A methionine midway along a target helix forms the hub of this site, with other hydrophobic side chains beside it and acidic residues around the rim. The target is a DUF1871 domain-containing protein from Paenibacillus, and the binder is a 63-residue minibinder with three helices. Every structure and outcome here reflects how a predictive model sees the interface, and none was measured in a lab.

Target sequence: MKFRAVSEQTKMNYMMWSIRREIIKENAYLNSLPYDPTPIMEIVKQLLDAWDPIGLLDMNALDDEYDGETRTLTIYITKHLLDLDAHNLNKEINKLFRTSFGEEYQDQDTSVEVAAAIVHTLRTNQILA

Starting binder: MEEIIRFLLKNVKSEEEVSEFIKSYLRREFGNSSDSIANAILIRARKYARKALRIRKRIGEEQ

The predicted pose of the binder on its target:
């Protein structure tokens, strides 16, 4: 009993430290960019929140439910500006949401439409060629 | 990951409790991190607590 509780808390501590390390690395990367990535992040946030594939925003008023995924996808986009298209972005979206939500997320035809919308909006805003 | 879910289920009974539990944990383990770092950690960690609560709800009638 006591040994199991310690093991569980140790796993929680490790997870929290791991998340913190990831955030610090992501901040360092985003701060290293020679441009402001905020417009990319705003486009991604708008389209992921509108998509709401888990239904988190419909039931609760928190508007930050997908901000972690937004951040990760923004970083992916900044690293692939030269070759980004709807196909490779769709693959990354599905991979990201499977990682974040596990069995709660199933690959969806609607992710293709979201990927296409993100790419289209980035092009309209002259962030992609 | 199952261990983290079990830990969270022992400590959080409702979605209302999630943010306060994670904030309290962050203060204890990391002290006074900048608000932006603490908030980013909260957003990611909150997902695990919500996943745990949804799993509990899906399995049975219990809260």

That methionine is target Met16, initially surrounded by binder Tyr25, Leu26, Phe30 and Ala45. Binder helix 1 lies against target Glu8, Met12 and Met15, while helix 3 covers target Ile19 and Ile23 and offers basic side chains to the acidic rim. Substitutions always refer to the binder, and each trial is made on the running best and compared with it.

## Trial 1: Glu2Asn

Glu2Asn is predicted to impair binding. Neither side chain at this helix 1 position keeps hold of the target, so direct contacts do not explain the result. The binder settles differently, and its Ile4 loses target Lys11 and Met12. The starting design remains the running best.

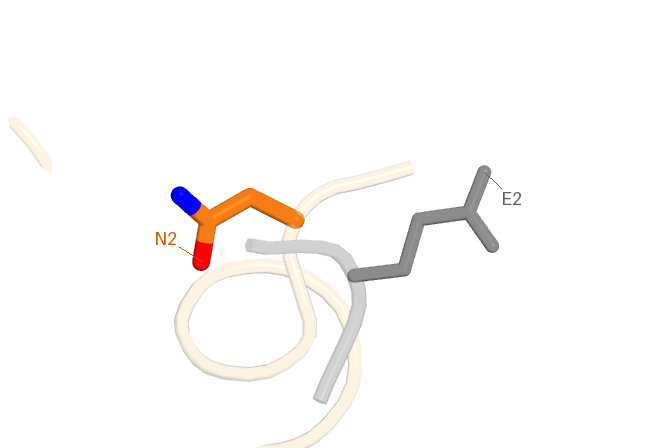
Glu2Asn with the old binder laid onto the new pose, the old side chain gray and the new one orange; target residues, otherwise blue, are too distant to draw. Only one of the repeated predictions is pictured each time, with dashes for its possible hydrogen bonds; the text follows the consensus of the predictions, so the two can differ.

## Trial 2: Arg44Lys

Arg44Lys is predicted to diminish binding sharply. From helix 3, the arginine rests on target Ile19 and forms salt bridges with target Glu22 and Glu26, despite the nearby target Arg71. The lysine variant cannot be placed reliably. Positive charge alone seems insufficient, perhaps because spanning the glutamates takes arginine's broad guanidinium group.

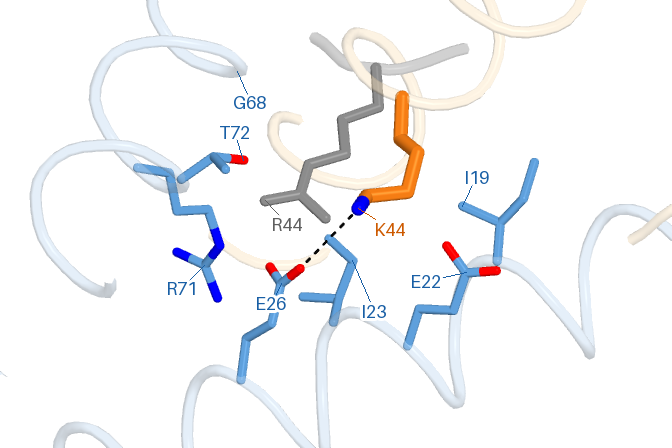
Arg44Lys among target residues including Ile19, Glu22, Glu26 and Arg71.

## Trial 3: Ile4Leu

Ile4Leu is predicted to be deleterious. In helix 1, isoleucine touches target Lys11, Met12 and Met15, whereas leucine keeps only Met15. Binder Leu8 and Tyr48 also lose their methionine contacts, suggesting that moving the side chain's branch point loosens the local fit.

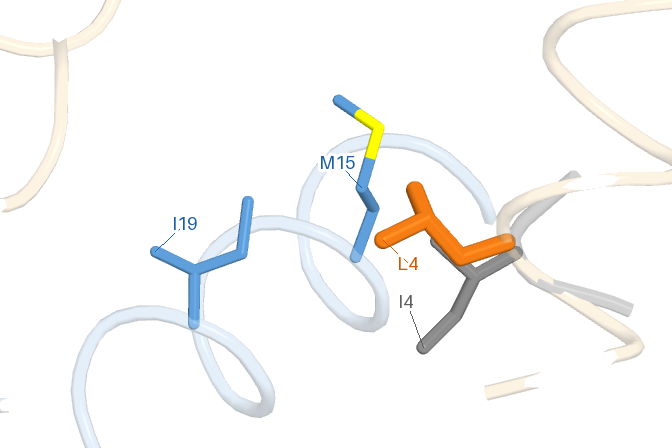
Ile4Leu with target Met15 and Ile19, the old binder laid onto the new pose.

## Trial 4: Ser33Asp

Ser33Asp is predicted to boost binding and joins the running best. The serine, in the loop between helices 2 and 3, only grazes target Arg20. Aspartate lies against that arginine and forms a salt bridge with it, a charge pairing that probably accounts for the gain.

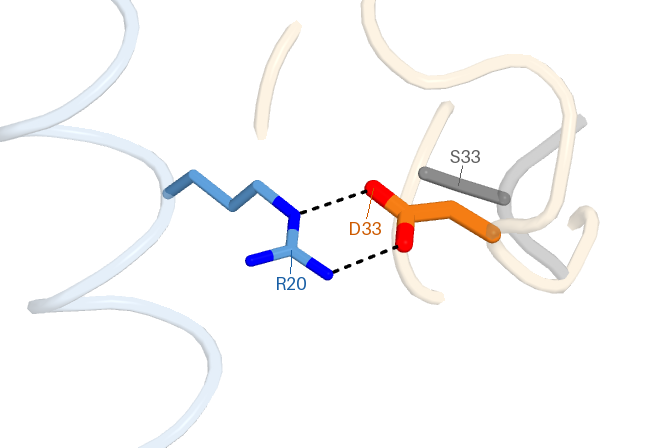
Ser33Asp beside target Arg20.

## Trial 5: Ile4Leu

On the design carrying Asp33, Ile4Leu is predicted to be neutral and is not kept. Here the isoleucine contacts only target Met15, as does leucine. The substitution may cost less than before because the contacts with target Lys11 and Met12 are already absent.

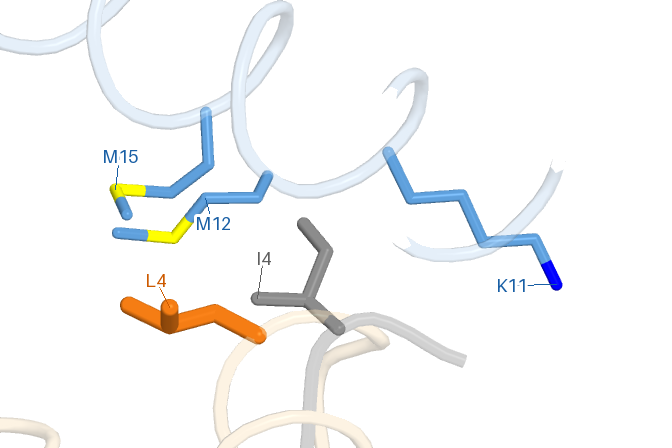
Ile4Leu with target Lys11, Met12 and Met15.

## Trial 6: Arg54Tyr

Arg54Tyr is predicted to leave binding about unchanged, so arginine stays. Tyrosine at this helix 3 position still leans on target Glu104 but cannot form arginine's salt bridge with it. That charge pair appears dispensable, at least while the packing remains.

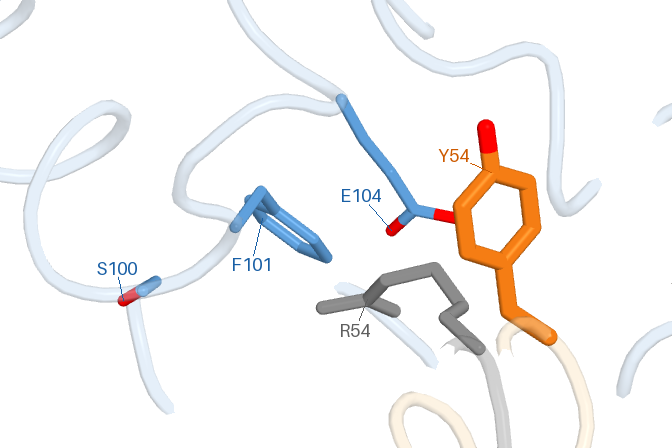
Arg54Tyr near target Ser100, Phe101 and Glu104.

## Trial 7: Phe30Glu+Ile43Val

Phe30Glu+Ile43Val is predicted to impair binding. The loop phenylalanine nestles against target Met16, Trp17 and Arg20, while glutamate makes no lasting contact. In helix 3, the shorter valine merely brushes target Asp64 and Asp67, where isoleucine packs, and the binder shifts. Lost nonpolar surface is a plausible cause, though the two effects cannot be separated.

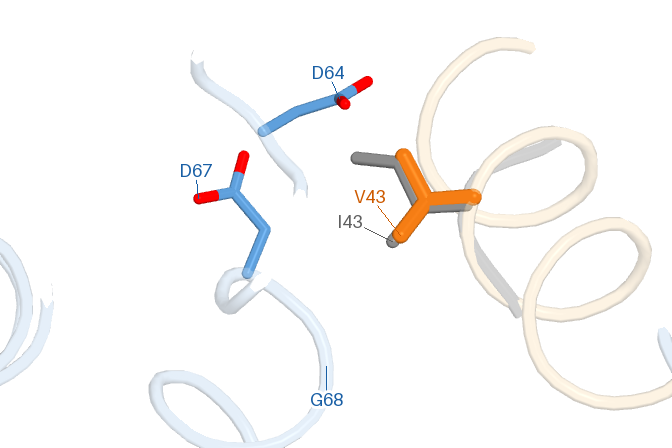
Ile43Val with target Asp64, Asp67 and Gly68.

## Trial 8: Glu3Trp

The effect of Glu3Trp is predicted to be neutral. Tryptophan preserves this helix 1 position's contact with target Lys11 and also reaches target Tyr14. The added aromatic contact brings no evident net benefit, and the running best keeps glutamate.

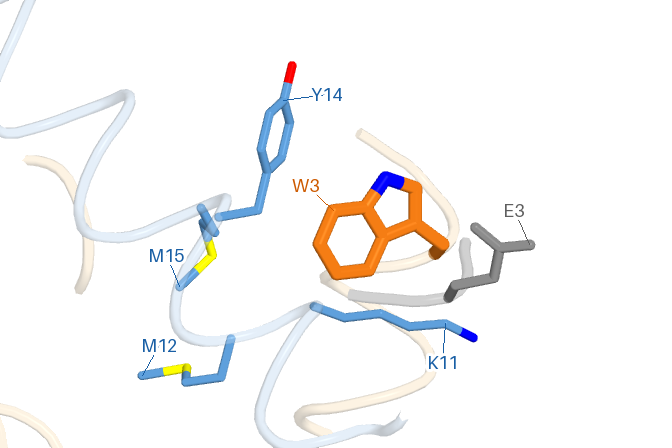
Glu3Trp with target Lys11, Met12, Tyr14 and Met15.

## Trial 9: Arg44Tyr

Arg44Tyr is predicted to be strongly deleterious. No trustworthy arrangement of the complex emerges, so the tyrosine's contacts are unknown. An uncharged ring cannot replace the salt bridges to target Glu22 and Glu26, which fits a specific need for arginine.

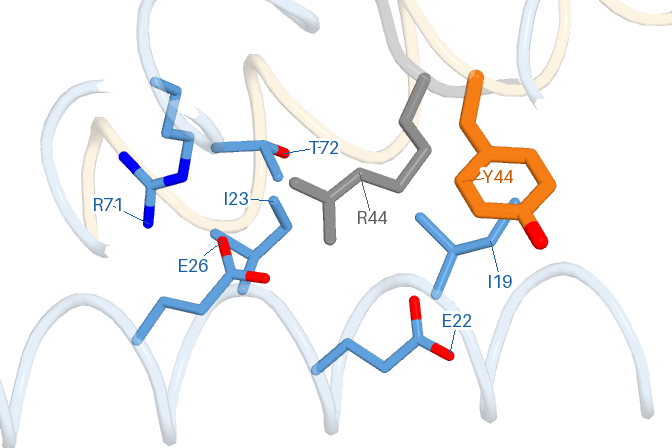
Arg44Tyr laid onto the earlier design's pose, with target residues including Ile19, Glu22 and Glu26.

## Trial 10: Phe7Trp+Arg50His

Phe7Trp+Arg50His is predicted to make little difference to binding, and neither substitution is retained. In helix 1, phenylalanine touches target Glu8, Gln9 and Met12, but tryptophan touches only Glu8. In helix 3, histidine turns the salt bridge with target Glu65 into a hydrogen bond. Both positions may be tolerant, or the effects may offset each other.

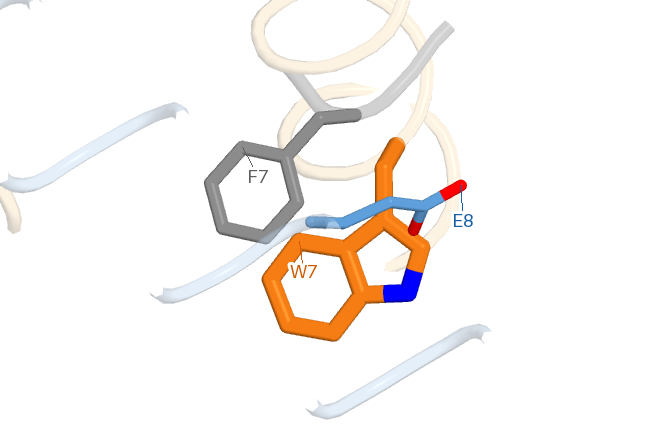
Phe7Trp beside target Glu8, the old binder laid onto the new pose.

## Trial 11: Leu26Ile

Leu26Ile is predicted to improve binding and is carried forward with Ser33Asp. Either isomer contacts target Met16 from helix 2. With isoleucine, binder Ile22, a turn away, also reaches that methionine, while binder Phe21 leaves target Met12. The benefit may come from a closer fit of helix 2 around target Met16.

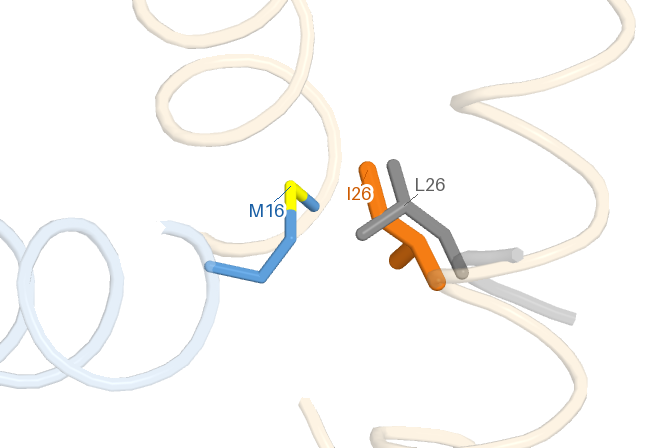
Leu26Ile against target Met16.

## Trial 12: Ala45Leu+Lys47Leu

Ala45Leu+Lys47Leu is predicted to impair binding severely. Both sit in helix 3. Binder Leu45 reaches target Met15 and Ile19 as well as Met16, the alanine's partner. Binder Leu47 rests on target Asp64, giving up lysine's salt bridge to target Glu69, hydrogen bond to the target Glu65 backbone and contact with target Ser100. The binder moves, and helix 1 loses contacts. Crowding, lost charge or both could be responsible.

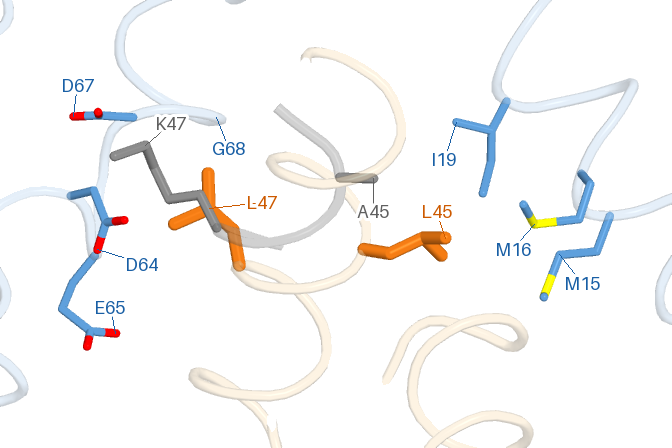
Ala45Leu+Lys47Leu with target residues including Met15, Met16, Ile19 and Asp64, the old binder laid onto the new pose.

## Trial 13: Ile22Leu

Ile22Leu is predicted to be neutral, leaving the running best as it is. Both side chains meet target Met16 from helix 2, so this position appears to accept either branching pattern.

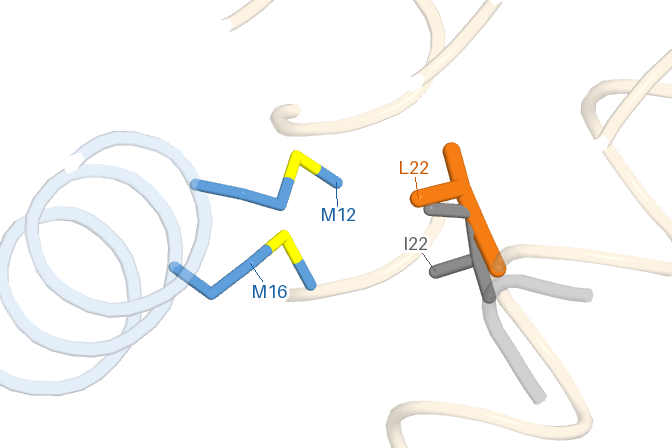
Ile22Leu with target Met12 and Met16.

## Trial 14: Lys10Glu

Lys10Glu is predicted to diminish binding. Reversing the charge removes a helix 1 salt bridge to target Glu8, and the glutamate finds no stable partner. Binder Glu3 and Ile4 also lose target Lys11, suggesting that the bridge helps hold this helix in place.

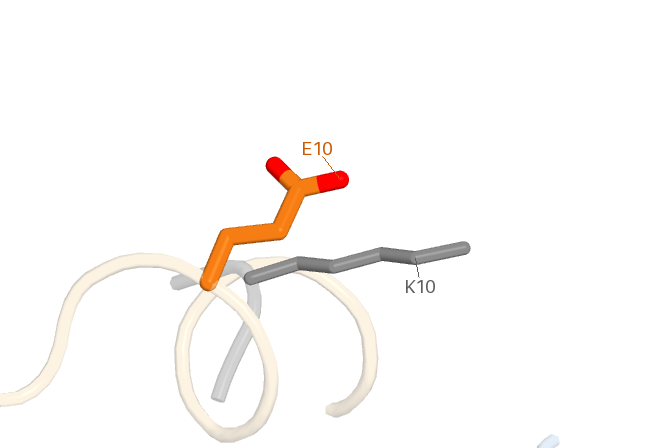
Lys10Glu with the old binder laid onto the new pose and no target residue near enough to draw.

## Trial 15: Phe30Met

Phe30Met is predicted to be deleterious. Methionine keeps the phenylalanine's partners, target Met16, Trp17 and Arg20, so those contacts alone do not explain the loss. A flat, rigid ring may fill this spot better than a flexible chain. Nearby, binder Ile22 loses target Met16.

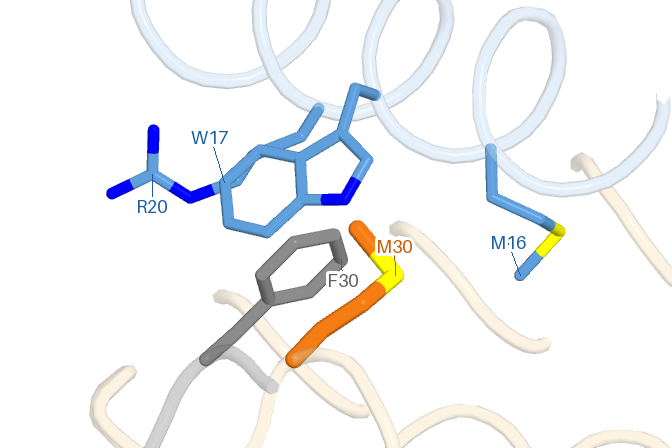
Phe30Met with target Met16, Trp17 and Arg20.

## Trial 16: Ala45Ser

Ala45Ser is predicted to impair binding. Alanine sits against target Met16, whereas serine only skims target Met16 and Ile19. Binder Lys47 also loses its salt bridge to target Glu69. A hydroxyl is probably unwelcome among these nonpolar side chains, which offer little hydrogen bonding in return.

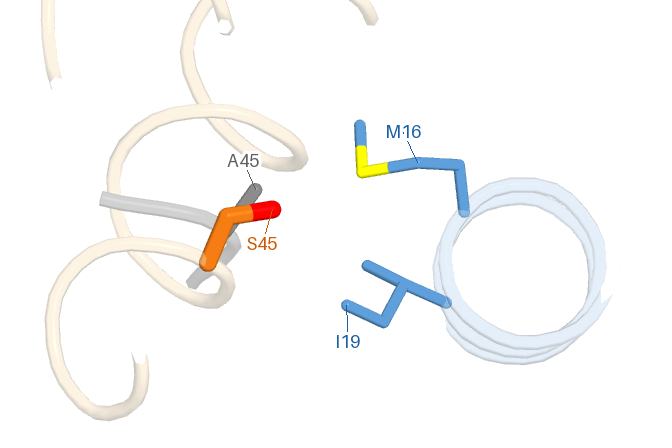
Ala45Ser beside target Met16 and Ile19.

## Trial 17: Arg6Val+Lys47Arg

The pair Arg6Val+Lys47Arg is predicted to diminish binding. In helix 1, valine still touches target Glu8 but lacks a complementary charge. Binder Arg47 keeps lysine's polar links to target Glu65 and Glu69, while its packing moves from target Ser100 to Phe101. Binder Ile22 loses target Met16. These modest changes do not single out either substitution.

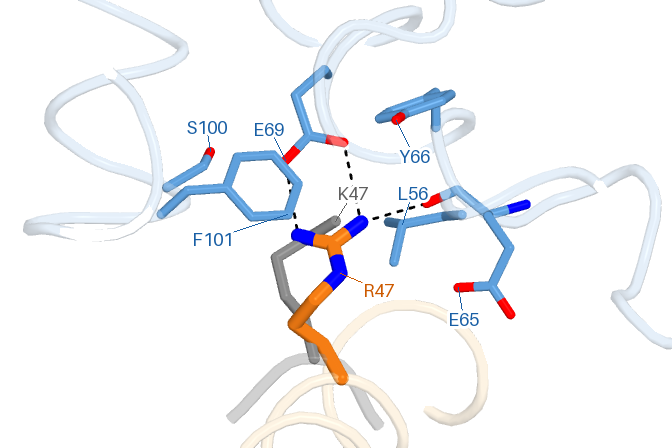
Lys47Arg among target residues including Glu65, Glu69, Ser100 and Phe101.

## Trial 18: Arg6Ala+Arg44His

Arg6Ala+Arg44His is predicted to be highly deleterious. Alanine no longer reaches target Glu8. Histidine stays on target Ile19 but forms no salt bridge with target Glu22 or Glu26. The other replacements of binder Arg44 make this the likelier cause, although Arg6Ala may contribute.

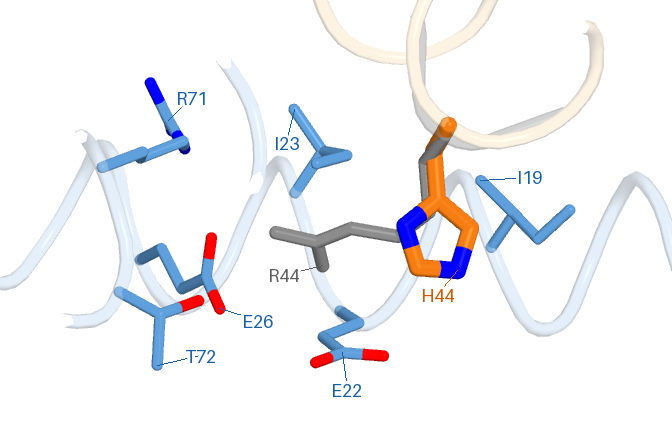
Arg44His among target residues including Ile19, Glu22, Glu26 and Arg71.

## Trial 19: Glu2Asn+Ala49Gly

Glu2Asn+Ala49Gly is predicted to be beneficial, and both substitutions enter the running best. Neither position 2 in helix 1 nor position 49 in helix 3 engages the target steadily, before or after, so the contacts offer no explanation. Glu2Asn alone is predicted to impair binding on the starting design, but that different background prevents crediting Ala49Gly.

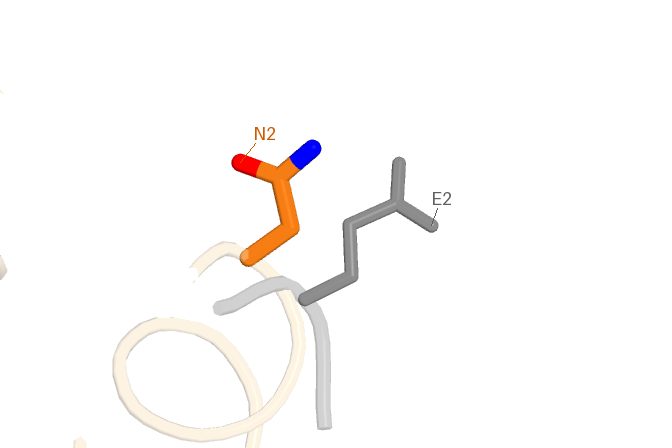
Glu2Asn, with no target residue close enough to draw.

## What the predictions favor

The overall best design carries Glu2Asn+Leu26Ile+Ser33Asp+Ala49Gly. Together these are predicted to improve binding greatly over the start, and the interface is modelled with confidence.

Final binder: MNEIIRFLLKNVKSEEEVSEFIKSYIRREFGNDSDSIANAILIRARKYGRKALRIRKRIGEEQ

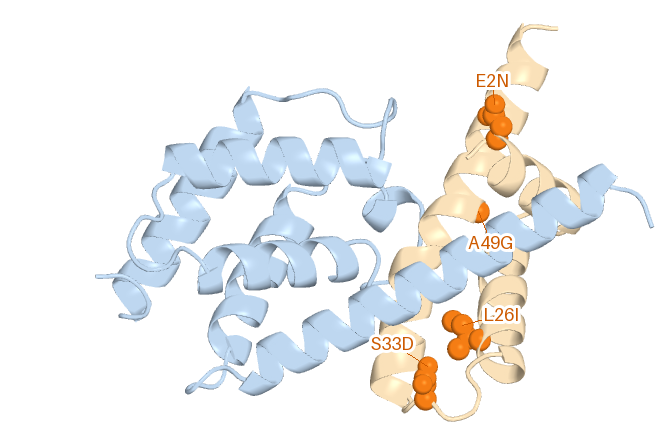
The whole final complex, with the target pale blue, the binder pale orange and side chains that differ from the start as orange spheres.

The predictions favor a closely fitted hydrophobic center around target Met16. On the binder, that means phenylalanine at 30, isoleucine or leucine at 22, and a small nonpolar alanine at 45. Isoleucine is preferred to leucine at 26, possibly indirectly, since it is not among the final design's direct contacts. Isoleucine at 4 is the safer choice beside target Met12 and Met15. Binder Tyr25 and Ile41 also line the interface but are untested.

Around that center, the predictions favor complementary charges. Binder Arg44, facing target Glu22 and Glu26, is the clearest requirement. Binder Asp33 suits target Arg20, and binder Lys10 suits target Glu8. Binder Lys47 looks worth keeping opposite target Glu69, though it is changed only in pairs. Binder positions 3 and 54 appear more forgiving, as perhaps do 7 and 50.

The binder changes to avoid, by these predictions, are replacing Arg44 even with lysine, reversing the charge at 10, removing the ring at 30, and putting a polar or possibly a bulky side chain at 45.